Researcher: The target is a bacterial hydrogenase formation chaperone of the HypC/HybG/HupF family, and the binder is an 88-residue minibinder.

Target sequence: MCLAIPMRVIETRGTENDPFDPLIALVDADGVTREIRLDLADRIPDPDEYVIIHAGFAIRTLTTEEAEHNLALMREMAEAVAEHDKEQGNHHEQ

Starting binder: SERQKLEIYELMGELSGRIRIKMIKWGFSDEAMSFHFRLYQYFMQGNIDKAFEEFENADFSDRERSYLSLVLDLFDEIQEELDELDNQ

Folding the sequences together gives this model.
Amino acid sequence: MCLAIPMRVIETRGTENDPFDPLIALVDADGVTREIRLDLADRIPDPDEYVIIHAGFAIRTLTTEEAEHNLALMREMAEAVAEHDKEQGNHHEQ
Amino acid sequence: SERQKLEIYELMGELSGRIRIKMIKWGFSDEAMSFHFRLYQYFMQGNIDKAFEEFENADFSDRERSYLSLVLDLFDEIQEELDELDNQ
């Protein structure tokens, strides 16, 4: 799945349908605030909802529940990969 | 995998439609609309460099150029994801 990590929306600003004042979400990306365009989003997020981002565009808005589900799956996958890597010593050559 | 590539192509179909709607709503020229269509064709061929060449040589308005630059970056990023999948 190419759309991996949902980012939390802090606030939104801008004017809908005004190319001089485009809709922007401020999102939290690991403690850093980033500006993300909303003109390609499926809907405008509320604060504390999440968005999936590509190349500075929010392309999908997730409810908190959907985002929690996605994050839980990513944690499960990361734990499974770490467990698998630990058990495979195939790259240890003498 | 073929499934992951299909999901990316479905995503691009959705995004391309949203992009066209925004460009129409914002009154973009026929030239800009045609470029977006050809950008999609170059994406399907794995040849985004050709789209960058056309973009640099095109005579778009400042607003068209600004937005299409961002759109081009979006297609380029997604093409890189497709390339990564083909190398697996």

What is the site like?

Modeller: It spans strands and loops. Helix 1 of the binder lies against the target's D39, L40, D42 and I59, while helix 4 meets its R37, D39, H54, A55 and F57, a mix of charged and hydrophobic groups. Every structure and binding change here is a computational prediction, not an observation. Each step is compared with the incumbent, the best design so far.

Researcher: What does W26Y do, in the binder's helix 1?

Modeller: Predicted binding is essentially unchanged. The tryptophan rests against the target's D39, whereas the tyrosine leans on its P19. One contact is traded for another, and the starting design remains the incumbent.

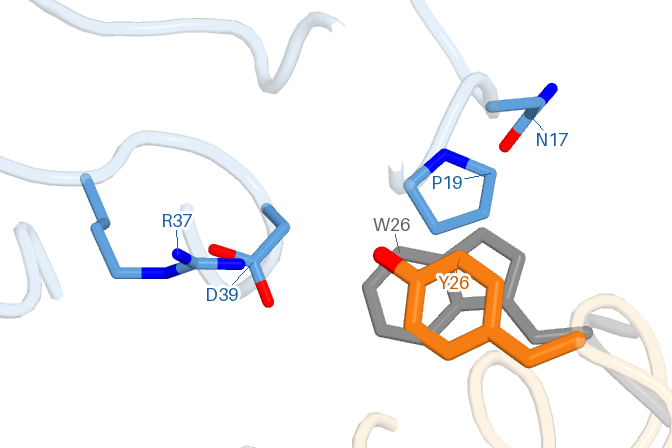
W26Y near the target's N17, P19, R37 and D39, with the old side chain gray, the new one orange and target residues blue. Throughout, dashed lines are the polar contacts of just the one model drawn; the text counts only contacts that most of the models share.

Researcher: And R63V, in helix 4?

Modeller: The calculation favors it, and it is carried forward. The arginine has no consistent partner on the target, but the valine sits against F20, in a target loop. A compact hydrophobic group probably suits that exposed ring better than a long, flexible, charged one.

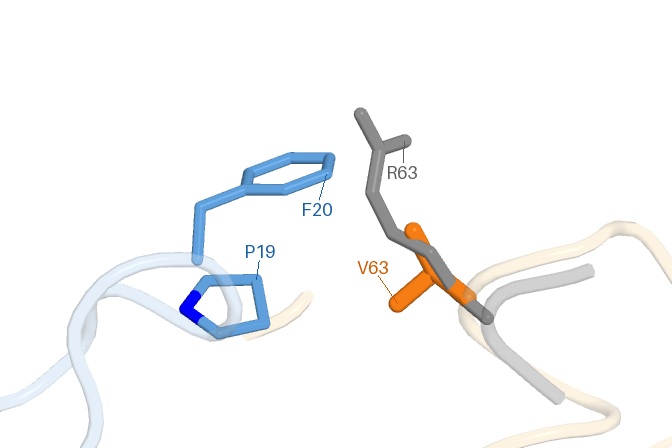
R63V with the target's P19 and F20.

Researcher: How does R18Y fare, in helix 1?

Modeller: Predicted binding is reduced, so the incumbent keeps R18. The arginine hydrogen-bonds to the backbone of the target's L40 and I59 and lies against L40 and D42. Tyrosine only grazes L40, and the bond from the binder's Y67 to the target's D39 also goes. A rigid ring with a hydroxyl seems a poor substitute for arginine's reach, multiple donors and positive charge beside an aspartate.

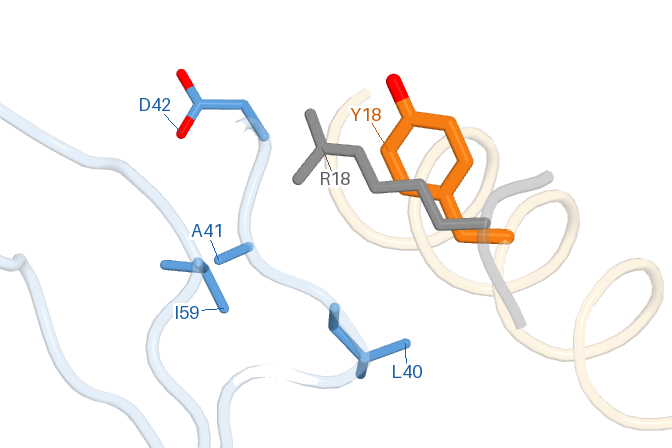
R18Y with the target's L40, A41, D42 and I59.

Researcher: What about K22R, a turn further along?

Modeller: The model sees no real difference, and the edit is not kept. Lysine lies against the target's D39. Arginine does too, adding hydrogen bonds to that residue's backbone and to N17. Both put a positive charge near the aspartate, and the added bonds bring no evident gain.

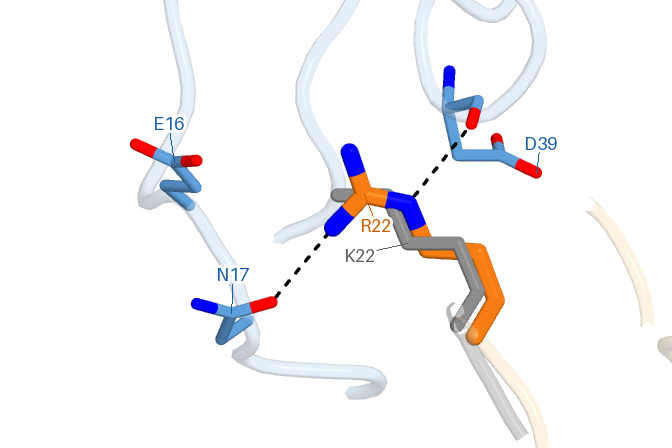
K22R with the target's E16, N17 and D39.

Researcher: What comes of E77D, in helix 4?

Modeller: Predicted binding stays about level, so E77 remains. The glutamate hydrogen-bonds to the target's H54 and to the backbone of A55, which it also rests against. The shorter aspartate holds only the H54 bond, which suggests that the A55 contacts are dispensable.

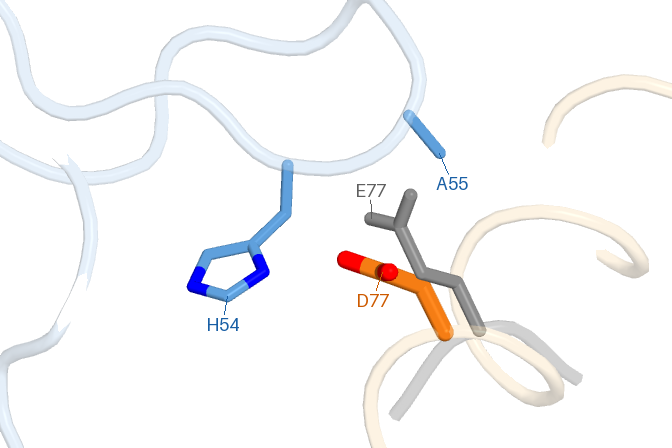
E77D with the target's H54 and A55.

Researcher: And L11K, in helix 1?

Modeller: The design is about as likely to bind, by the model, and the incumbent stands. Leucine touches the target's M1 and I59. Lysine still meets M1, while its amine bonds to the I59 backbone, so a polar contact may be compensating for a hydrophobic one.

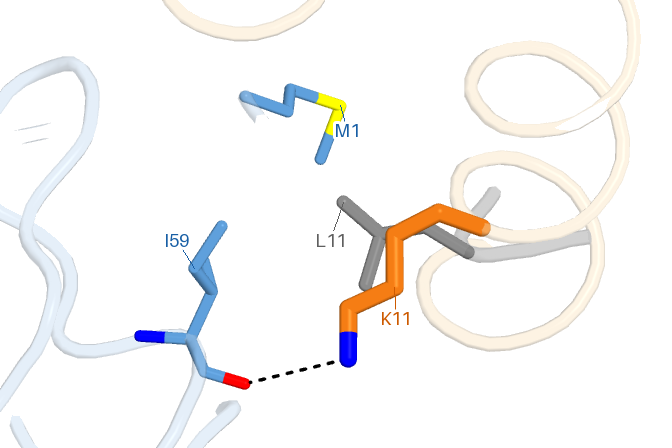
L11K with the target's M1 and I59.

Researcher: What does W26Y do with V63 in place?

Modeller: This time it is predicted to boost binding, and it joins the incumbent. Tryptophan here touches the target's N17, P19 and D39. Tyrosine lies along N17, D18 and P19 and hydrogen-bonds to D39. The binder's K25 also reaches N17, while its Y67 loses its bond to D39. The only sequence difference from the earlier attempt is V63, so perhaps the valine's contact with the same target loop helps seat the tyrosine.

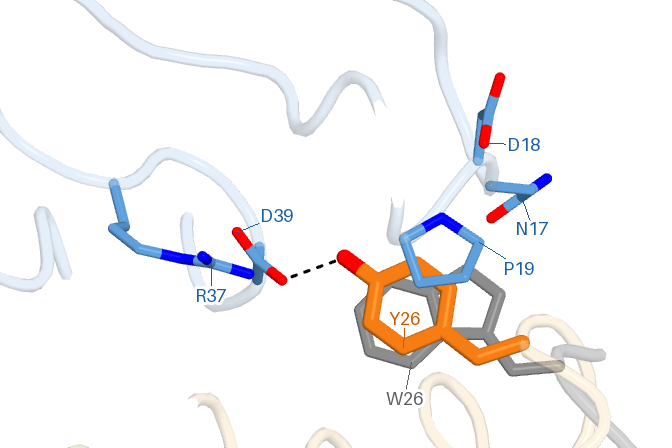
W26Y with the target's N17, D18, P19, R37 and D39.

Researcher: What about Y67W and E81M together, both in helix 4?

Modeller: Predicted binding is improved, and both are carried forward. Methionine settles against the target's H54, which the glutamate only brushes, although the binder's I78 loses touch with that histidine. Y67 lies against the target's R37, D39 and F57, whereas W67 makes only glancing contact with R37, D39 and L40. A flexible, nonpolar methionine may suit the histidine ring, but the contacts do not clearly explain the gain, and neither edit can be credited alone.

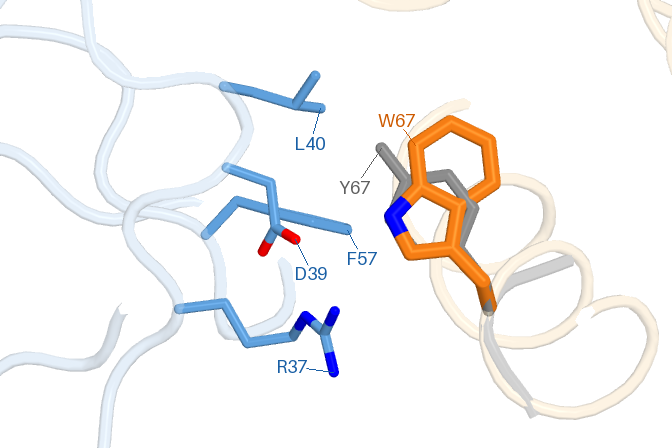
Y67W with the target's R37, D39, L40 and F57.

Researcher: How does I48M fare, in helix 3?

Modeller: It leaves predicted binding much as it is and is not adopted. Neither side chain has a lasting contact with the target, as expected away from the interface. The binder's Y26 rests more closely on the target's D39, to no apparent benefit.

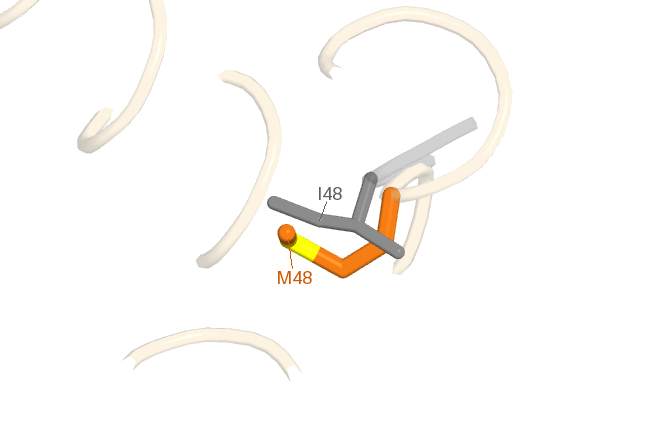
I48M, with no target residue near enough to be drawn.

Researcher: And Y26W, restoring the tryptophan?

Modeller: The calculation disfavors it, so Y26 stays. Tryptophan keeps only the target's P19, giving up N17, D18 and the hydrogen bond to D39. The binder's K25 and F28 also lose their contacts with N17 and P19, although its L11 gains one with I59. This supports the idea that, once V63 is present, tyrosine fits this loop better than the bulkier ring.

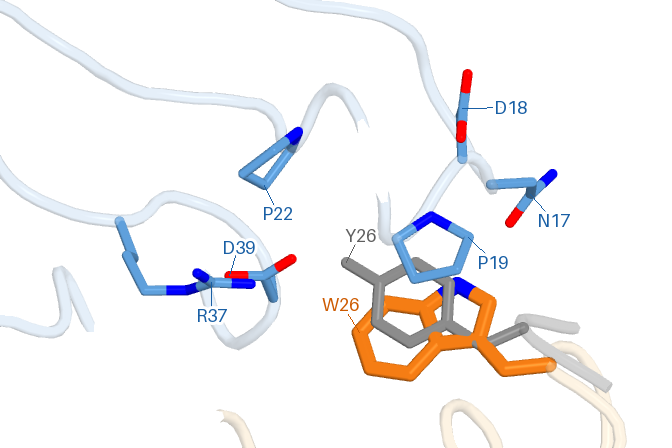
Y26W with the target's N17, D18, P19, P22, R37 and D39.

Researcher: What does I19T do, in helix 1?

Modeller: The design is less likely to bind, by the model, and I19 is retained. Isoleucine nestles against the target's L40, which the smaller, polar threonine hardly reaches. Elsewhere, the binder's F28, E77 and M81 lose close contact with the target's P19, A55 and H54 respectively, while its L11, Y26 and W67 gain some. Weakening this hydrophobic pairing may shift how the whole binder sits.

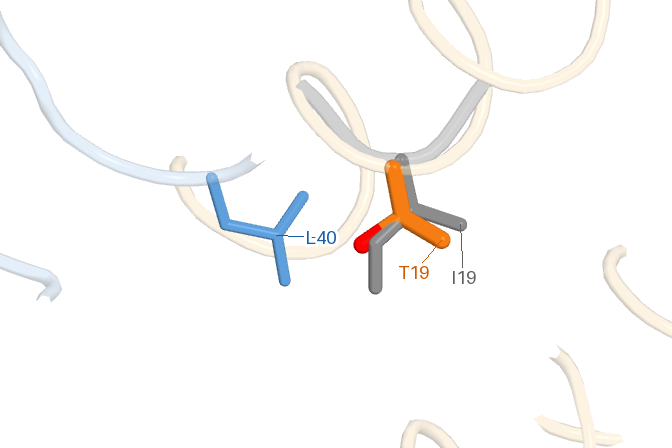
I19T with the target's L40.

Researcher: What about F28L, in the loop after helix 1, combined with L74V in helix 4?

Modeller: The pair is predicted to diminish binding, and neither is kept. F28 rests on the target's P19, but leucine finds no regular partner. L74 covers the target's H54, A55 and F57, while the shorter valine reaches only F57. Both edits remove hydrophobic contact, and valine is also less at home in a helix, so either or both could be responsible.

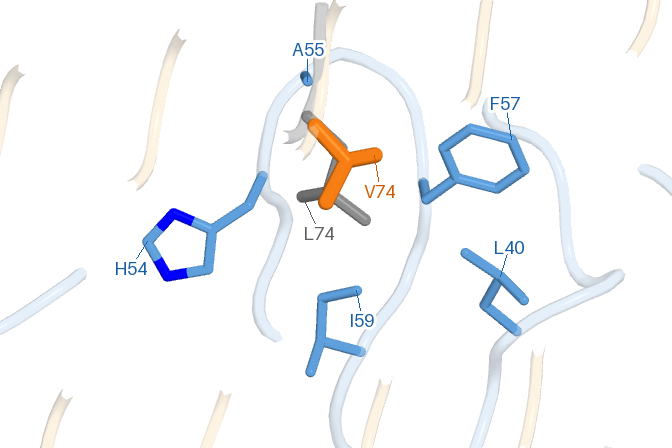
L74V with the target's L40, H54, A55, F57 and I59.

Researcher: And S69G, in helix 4?

Modeller: Predicted binding is about the same, and the incumbent stands. Neither residue engages the target consistently. The binder's Y26 moves against the target's D39 and its W67 hydrogen-bonds to it, without a net gain. Glycine tends to destabilize helices, but no cost shows here.

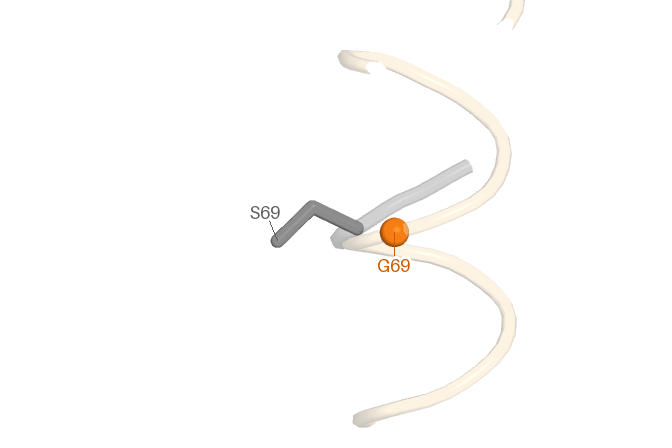
S69G, with no target residue close enough to be shown.

Researcher: How does L70F fare, next door?

Modeller: The calculation neither favors nor disfavors it, so L70 stays. Both side chains lie against the target's R37 and F57. The patch apparently accepts either hydrophobic shape, and the aromatic ring finds no new partner.

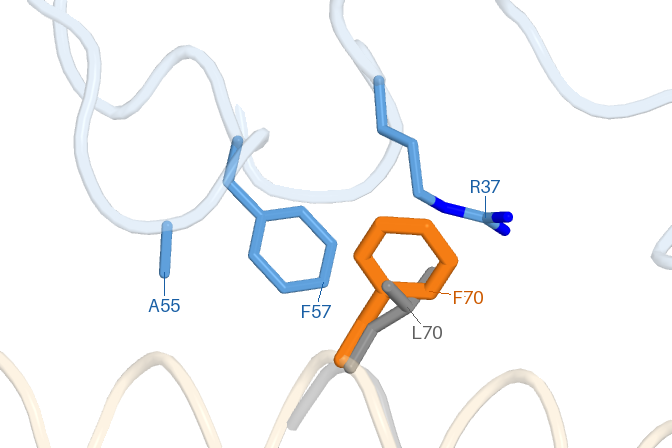
L70F with the target's R37, A55 and F57.

Researcher: What about E77R, which reverses the charge?

Modeller: Predicted binding is again largely unchanged, and the edit is set aside. Glutamate touches the target's H54 and A55 and hydrogen-bonds to both, while arginine merely skims A55. Taken with E77D, this suggests that even the H54 bond adds little, perhaps because water can satisfy these polar groups about as well.

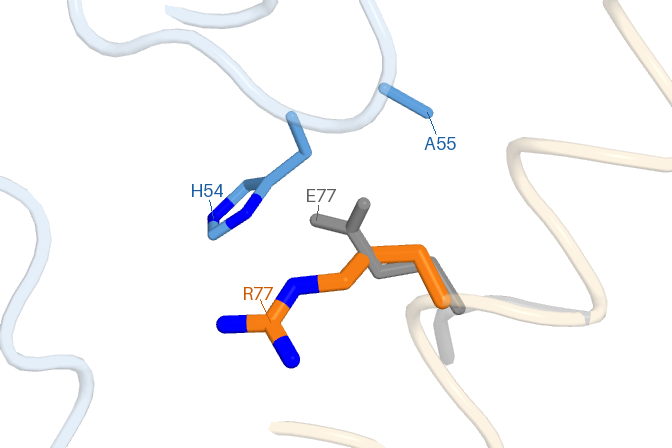
E77R with the target's H54 and A55.

Researcher: And L15I with K25Q, both in helix 1?

Modeller: Together they make no appreciable difference to predicted binding, and the incumbent holds. Isoleucine keeps leucine's contact with the target's I59, and glutamine keeps lysine's with N17. The binder's Y26 and L85 pick up contacts with the target's D39 and C2. The pair is probably tolerated because each replacement preserves the original contact.

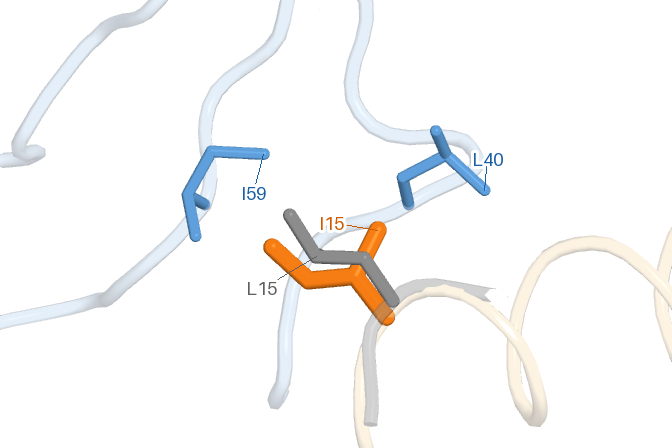
L15I with the target's L40 and I59.

Researcher: Which design comes out best overall?

Modeller: The one carrying W26Y, R63V, Y67W and E81M. Its predicted binding is greatly improved over the start, and the model is confident in its interface.

Final binder: SERQKLEIYELMGELSGRIRIKMIKYGFSDEAMSFHFRLYQYFMQGNIDKAFEEFENADFSDVERSWLSLVLDLFDEIQEMLDELDNQ

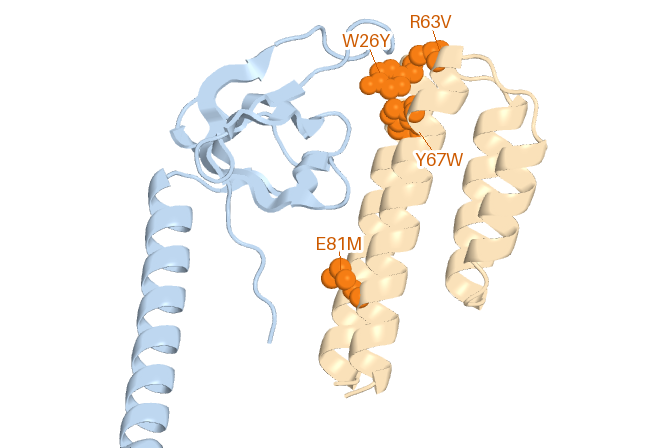
The whole final complex, with the target pale blue, the binder pale orange and side chains that differ from the start as orange spheres.

Researcher: So what does this target want from a binder?

Modeller: The predictions favor arginine at binder position 18, bonding to the backbone of the target's L40 and I59, beside a hydrophobic I19 against L40. On the target loop from N17 to F20, they favor a small hydrophobic V63 together with Y26, whose hydroxyl can reach D39. W67 and M81 are favored as a pair, with only M81 making firm contact, at the target's H54.

The binder's L15, F28, L70 and L74 supply further hydrophobic cover over the target's I59, P19 and F57. Its positions 11, 22, 70 and 77 tolerate the replacements tried, as do 15 and 25 jointly, and 48 and 69 off the interface, so extra hydrogen bonds are not automatically gains. The calculations argue against tyrosine at 18, a small polar residue at 19, a return to tryptophan at 26 once V63 is present, and shrinking 28 and 74 together.